User: The target is an HTH LytTR-type domain-containing protein from an unclassified Lysinibacillus.

Target sequence: MQVARMELGKVVVYMVDGDWFEIKETLQELENLLGEQFVRISKSAIVNIDSIKTVKASFNGTMELYLENGYEEVISRTYRKQFKERLGVK

Starting nanobody, numbered sequentially: QVQLQESGGGLVQAGGSLRLSCAASGSDFTLLRAGWYRQAPGKEREFVAGITYRGTARYADSVKGRFTISRDNAKNTVYLQMNSLKPEDTAVYYCAVRAAVLVDAVEGTYNLENYWGQGTQVTVSS

This is the structural model for those sequences.
């Protein structure tokens, strides 16, 4: 799993090979089931740290993630502190 | 960039112990996950042990109860304590890490990259 997102009221899991499927769990339930390799980045997304290629600070105070598969994600302000602590970065 | 240096390998009799070390060096990086892999002649490289940034360890079934992985984040060093060694443990042991590396301090850009050590030989005689 590379990323899980809330889409149209459903949690969708995206896999490394490009496959995807819907699950019944909420993002919070999924977060509780997943290990330390996964991090909640917003109300609507969880990412696999191993899928992150680059992290950049935005001029508007958010952080941007660039994933191995070309996907881009935004870390919301509320989750930025948790994310930085998880990566051990300033 | 991050450079890894393994040490602590060598020749030991069956039942003996060795402690491997993997020291990471470079500028402005944080080690995320780290681990040890091994490769015996003619075989594929296999997972031995892994440890997360916060210290959660996991092990291959073949080494559970005999090997212990640990880390010292202040020293950027990962350890593998190998006890009750068997001839089947003979292999080249490789350190592998995933690190967050600061590549642009002005833009606040980090790259997350995987690095491998050069390997250290462990030989267990019967």
């Amino acid at each position: 799993m590379q990323v899980a997102r809330m889409e149209l009221g459903k949690v969708v899991v995206y896999m490394v090979d490009g496959d995807w499927f819907e699950i019944k769990e909420t993002l919070q339930e999924l977060e509780n089931l997943l290990g330390e390799q996964f991090v909640r980045i917003s109300k609507s997304a969880i990412v696999n740290i191993d899928s992150i290629k680059t992290v950049k600070a935005s001029f508007n105070g958010t952080m941007e993630l660039y994933l191995e598969n070309g996907y881009e994600e935004v870390i919301s302000r509320t989750y930025r502190k948790q994310f930085k602590e998880r990566l051990g970065v300033k | 960039q991050v450079q890894l240096q393994e040490s602590g390998g060598g020749l030991v009799q069956a039942g003996g112990s060795l402690r491997l070390s993997c020291a990471a060096s470079g500028s402005d990086f944080t080690l995320l996950r780290a681990g040890w892999y091994r490769q015996a002649p003619g075989k594929e490289r296999e997972f031995v042990a892994g440890i997360t940034y916060r210290g959660t360890a996991r092990y291959a079934d073949s080494v559970k109860g005999r090997f212990t992985i640990s880390r010292d984040n202040a020293k950027n060093t990962v350890y593998l304590q190998m006890n009750s060694l068997k001839p089947e443990d003979t292999a080249v042991y490789y350190c592998a890490v995933r690190a967050a590396v600061l590549v642009d301090a002005v833009e606040g850009t980090y790259n997350l990259e995987n690095y491998w050590g050069q390997g250290t030989q462990v030989t267990v005689s019967s």

Expert: All structures and binding outcomes here are computed predictions, not measurements.

User: Binder Leu32 in CDR1 rests against target Leu87, and binder Thr52 in CDR2 hydrogen-bonds to target Glu36. Explain briefly how L32K with T52G changes binding.

Expert: The pair sharply erodes predicted binding, and the starting design remains the template. No reliable binding mode emerges. A charge beside a hydrophobic residue or the lost hydrogen bond could be responsible.

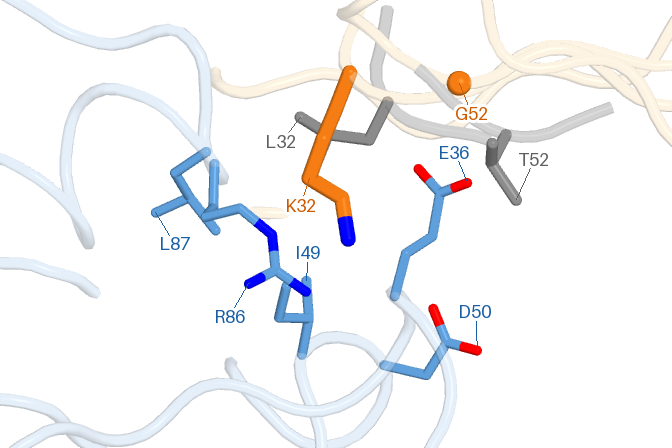
L32K and T52G near target Glu36 and Leu87, with old side chains gray, new ones orange and target residues blue. Dashes in these pictures mark polar contacts in a single prediction; the description keeps to bonds found in a majority of the models.

User: Should I expect L32V, at that same contact with target Leu87, to boost binding?

Expert: Yes, a boost is predicted, and this mutant becomes the template. Valine keeps the contact, binder Tyr53 also reaches target Leu87, and binder Arg54 gains a salt bridge to target Glu36. A smaller hydrophobic side chain may let the neighboring loops settle closer.

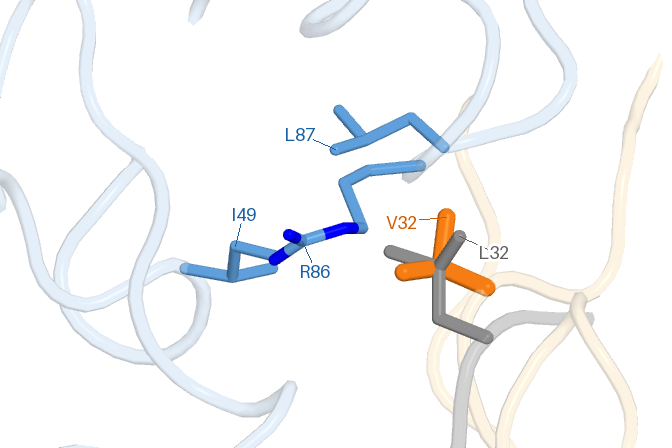
L32V beside target Ile49, Arg86 and Leu87.

User: Binder Thr56 hydrogen-bonds to target Glu36. How does T56I affect the thermodynamic favorability of binding?

Expert: It is essentially unaffected in the predictions, so the template stays. Isoleucine lies against Glu36 instead, and binder Thr52 also loses its bond to that residue. The new packing may offset those losses.

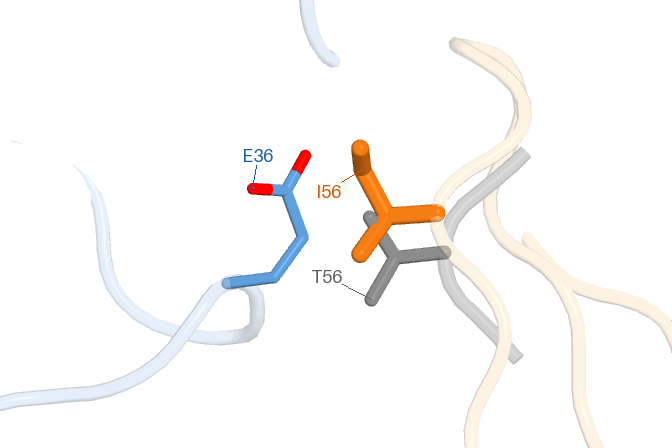
T56I beside target Glu36.

User: Binder Arg54 touches target Glu36 and Arg86, while binder Leu112 in CDR3 meets target Ile52, Leu87 and the Lys53 backbone. Is R54E with L112W harmful or helpful?

Expert: Very harmful, according to the predictions. The mutant cannot be placed with confidence. Glutamate may repel Glu36, or tryptophan may be too bulky, but their effects cannot be separated.

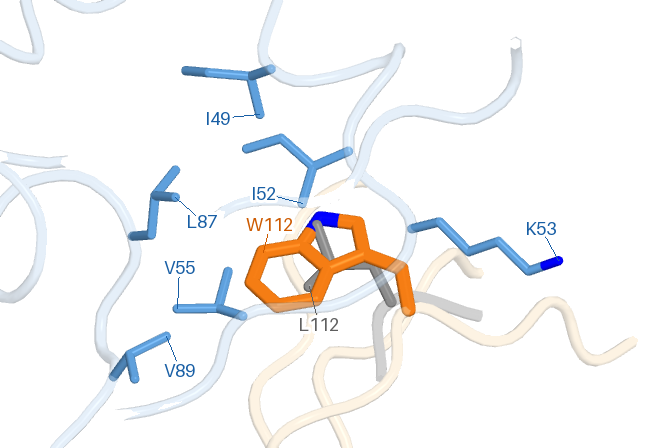
L112W among target Ile52, Lys53, Val55 and Leu87.

User: Binder Tyr110 leans on target Val89 and hydrogen-bonds to the backbone of target Val55 and Lys90. Is Y110D neutral for binding?

Expert: No, it is predicted to be severely detrimental. No convincing complex forms, perhaps because a charge replaces an aromatic ring beside hydrophobic Val89.

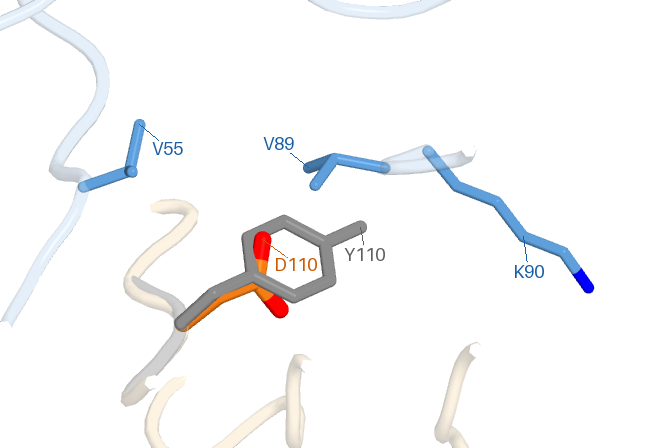
Y110D near target Val55, Val89 and Lys90.

User: Rate Y110S as a modification of that same tyrosine.

Expert: Harmful, most likely, though the predicted loss is smaller than with aspartate. Serine keeps the backbone pairing with target Val55 but loses Val89 and Lys90, suggesting that the tyrosine side chain itself matters.

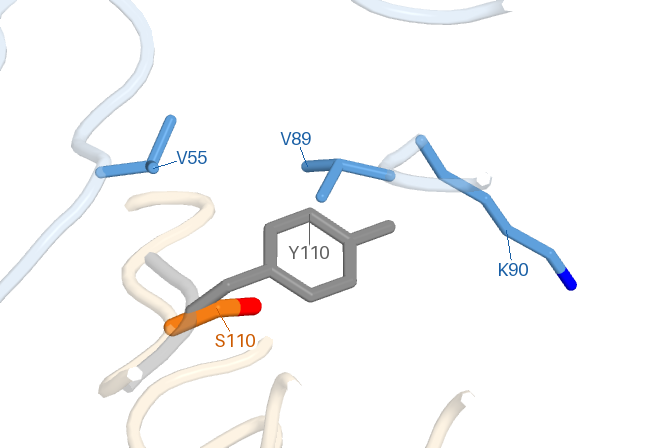
Y110S near target Val55, Val89 and Lys90.

User: Binder Tyr53 covers target Leu87 and Gly88. How does Y53R change binding?

Expert: It leaves predicted binding about as is, and the template keeps tyrosine. Arginine still contacts Gly88, so its long side chain may partly stand in for the ring.

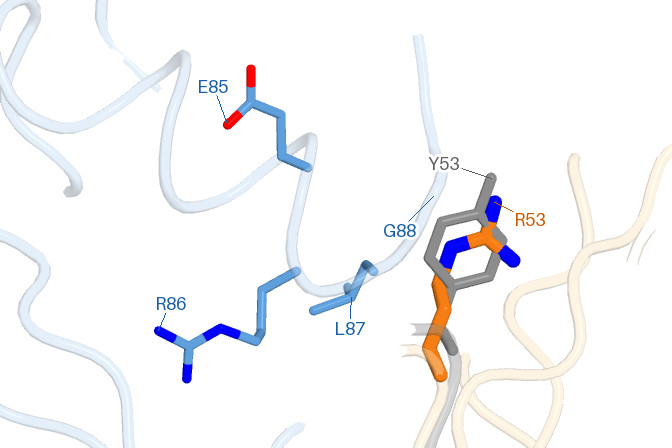
Y53R beside target Arg86, Leu87 and Gly88.

User: Binder Ala100 only grazes target Val89. Should I expect a boost from A100G?

Expert: No, expect a decline. Glycine makes no lasting contact with the target. So small a lost contact hardly explains the result, though added flexibility in CDR3 might.

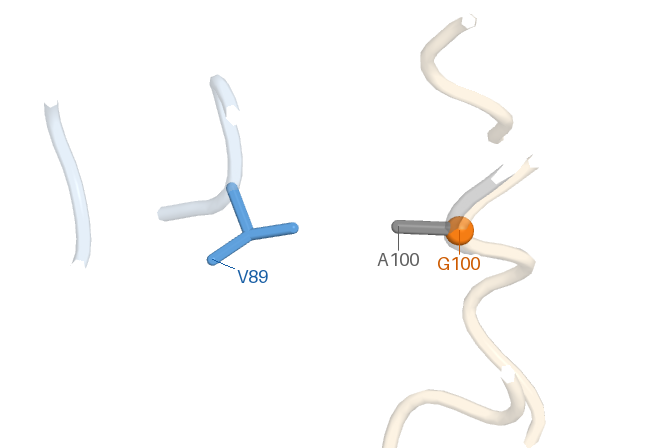
A100G near target Val89.

User: Binder Thr52 touches and hydrogen-bonds to target Glu36. What does T52F do to the favorability of binding?

Expert: It goes up in the predictions, making this mutant the template. Phenylalanine gives up the hydrogen bond but spans target Glu36 and Gln37. Binder Val32 now reaches target Ile49, and binder Arg98 bonds to the Ile49 backbone and forms a salt bridge with target Asp50. Broader packing seems to outweigh the lost bond.

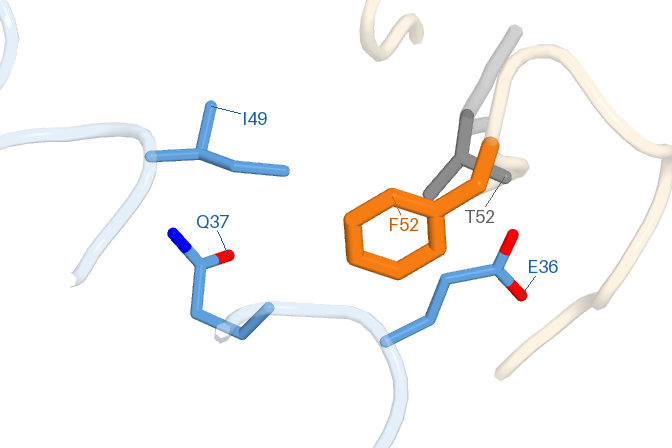
T52F beside target Glu36, Gln37 and Ile49.

User: Is Y53G, which removes the binder's ring from target Leu87 and Gly88, harmful or helpful?

Expert: Harmful, as modelled. Glycine holds neither contact, and binder Arg54 no longer rests on target Arg86. Since arginine is tolerated at binder position 53, it probably needs a sizeable side chain, though not necessarily a ring.

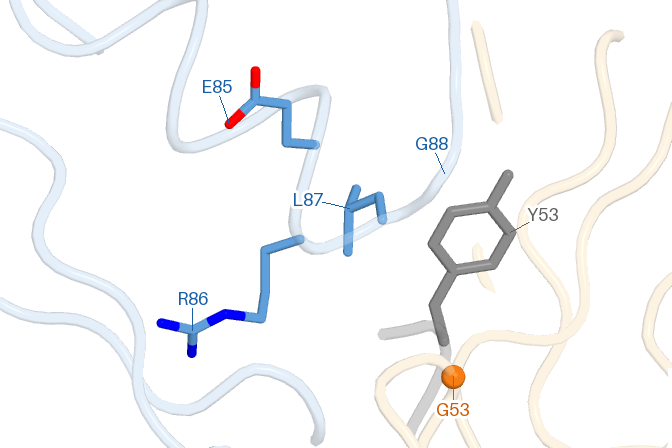
Y53G beside target Arg86, Leu87 and Gly88.

User: Binder Val32 touches target Ile49 and Leu87. Binder Arg98 pairs with target Asp50 and bonds to the backbone of Ile49, Asp50 and Ile52. Is V32G with R98I neutral?

Expert: No, it is expected to be highly detrimental. No dependable arrangement appears. Glycine removes hydrophobic bulk and isoleucine cannot make arginine's polar bonds, so either could be the cause.

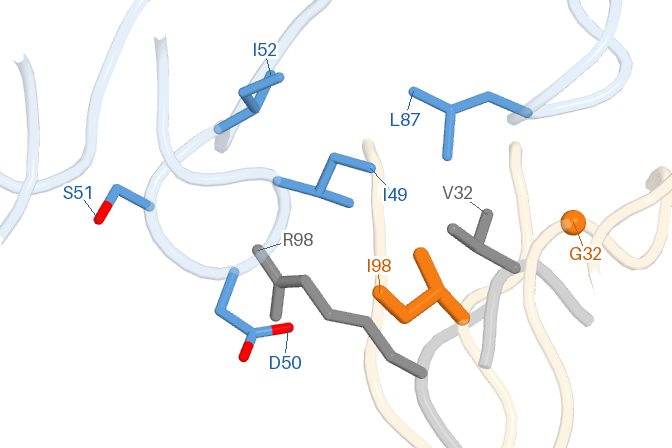
V32G and R98I near target Ile49, Asp50, Ile52 and Leu87.

User: Next to binder Val32, Arg33 hydrogen-bonds to target Gln37 and forms a salt bridge with target Asp50. Rate V32L with R33G.

Expert: Very harmful, the predictions suggest, and no credible complex results. Leucine at binder position 32 allows a complex in the starting design, which casts suspicion on losing Arg33, although R33G is not tested alone.

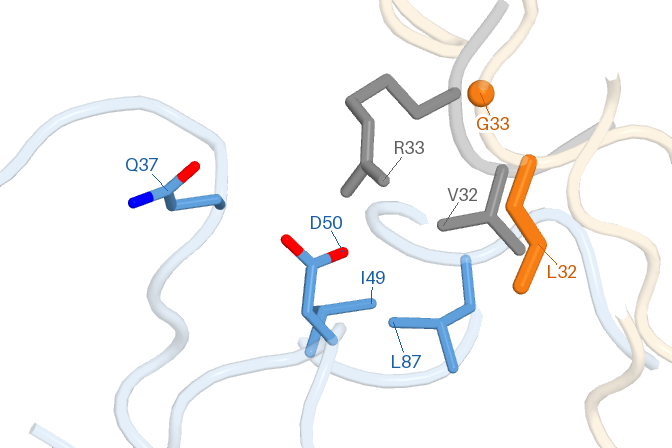
V32L and R33G near target Gln37, Ile49, Asp50 and Leu87.

User: Binder Gly108 pairs backbone to backbone with target Ala57. Explain how G108M, together with R33K at the contact with target Gln37 and Asp50, changes binding.

Expert: The pair boosts predicted binding, and both enter the template. Lysine preserves arginine's two interactions, while methionine keeps the backbone bond and adds contact with target Lys90. Binder Arg54 also reaches target Glu85. The added packing may help, but neither substitution can take sole credit.

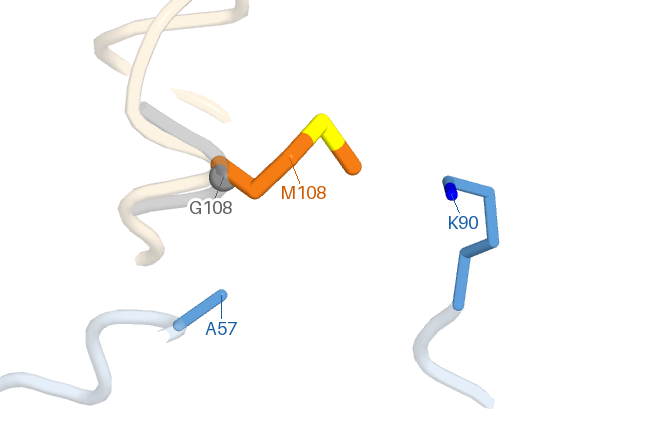
G108M beside target Ala57 and Lys90.

User: Binder Lys33 engages target Gln37 and Asp50, and binder Phe52 covers target Glu36 and Gln37. Should I expect K33R with F52L to boost binding?

Expert: No, expect a steep decline. Arginine keeps Asp50 and leucine keeps Glu36, but both lose Gln37. Binder Arg98 gains a salt bridge to target Glu68 and loses its bond to target Ile49. An earlier template accommodates Arg33, so the missing ring is a plausible, unproven cause.

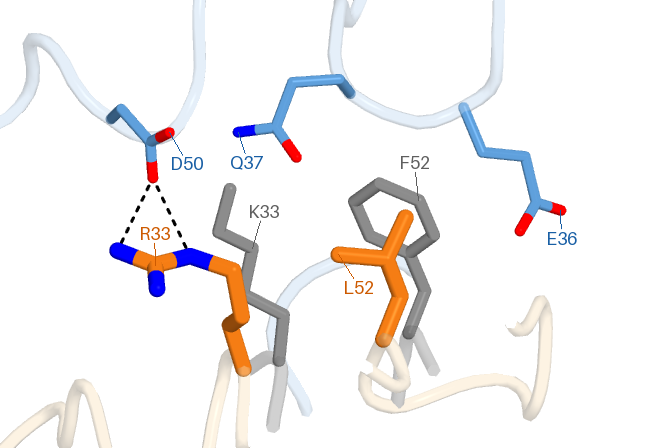
K33R and F52L near target Glu36, Gln37 and Asp50.

User: How does T56Q, at the binder's hydrogen bond to target Glu36, affect the favorability of binding?

Expert: It is predicted to be about the same, so threonine stays. Glutamine hydrogen-bonds to Glu36 and nestles against it, while binder Arg54 loses target Glu85. Extra contact here seems to bring little net benefit.

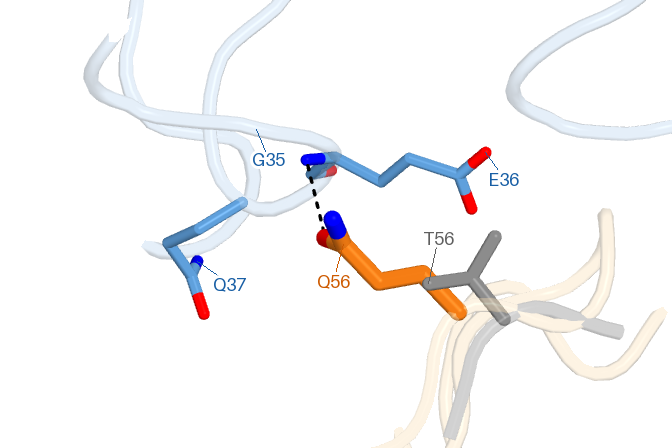
T56Q beside target Gly35, Glu36 and Gln37.

User: Binder Asn111 hydrogen-bonds to target Thr54. Is N111M harmful or helpful alongside F52V, which replaces the ring over target Glu36 and Gln37?

Expert: Harmful, by prediction. Valine reaches only Glu36, methionine merely brushes target Lys53 and Thr54, and binder Arg54 loses its salt bridge. Both substitutions may contribute.

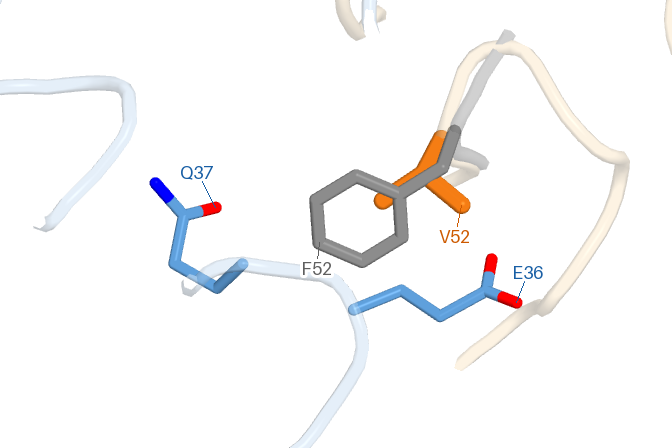
F52V beside target Glu36 and Gln37.

User: Binder Arg54 pairs with target Glu36 and lies against target Glu85 and Arg86. Is R54Q neutral?

Expert: Yes, roughly neutral as computed, and the template is unchanged. Glutamine still touches Glu85 and Arg86. Losing the salt bridge may be balanced by relieving repulsion from Arg86.

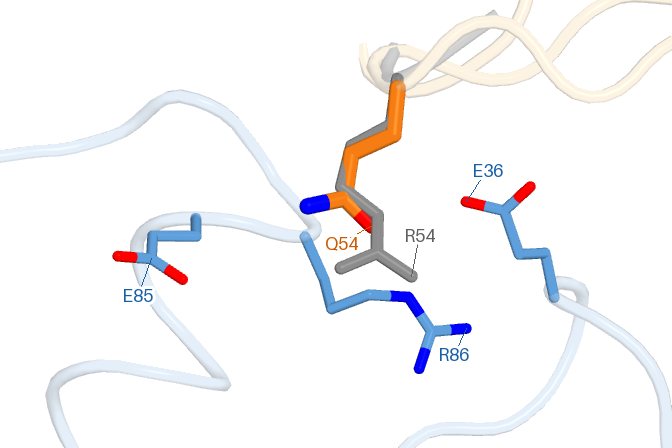
R54Q near target Glu36, Glu85 and Arg86.

User: Which design is best overall, and what does this target want?

Expert: The best carries L32V, R33K, T52F and G108M: QVQLQESGGGLVQAGGSLRLSCAASGSDFTLVKAGWYRQAPGKEREFVAGIFYRGTARYADSVKGRFTISRDNAKNTVYLQMNSLKPEDTAVYYCAVRAAVLVDAVEMTYNLENYWGQGTQVTVSS

It is predicted to bind far better than the starting nanobody, with moderate confidence in the modelled interface.

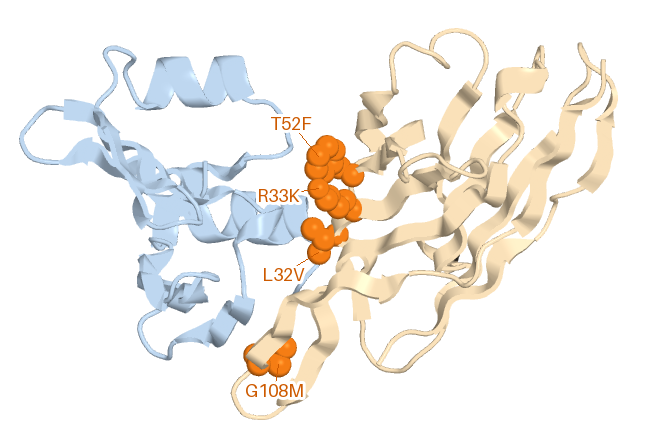
The final complex, with the target pale blue, the binder pale orange and the side chains that differ from the start as orange spheres.

The predictions favor a compact hydrophobic residue at binder position 32, against target Ile49 and Leu87, and positive side chains at binder positions 33 and 98, around target Asp50. In CDR2, they favor an aromatic ring at 52 across target Glu36 and Gln37, and a sizeable side chain at 53 over target Gly88. Binder position 54 tolerates glutamine, and 56 accepts isoleucine or glutamine.

In CDR3, binder Met108, Tyr110 and Leu112 pair with the target strand at Ala57, Val55 and Lys53, while their side chains meet target Lys90, Val89 and Ile52. The predictions argue against glycine at binder positions 53 or 100, and against serine or aspartate at 110. Charge or glycine at 32, removing the charges at 33 or 98, shrinking Phe52, and introducing Glu54, Met111 or Trp112 also look risky, though that evidence comes only from paired substitutions.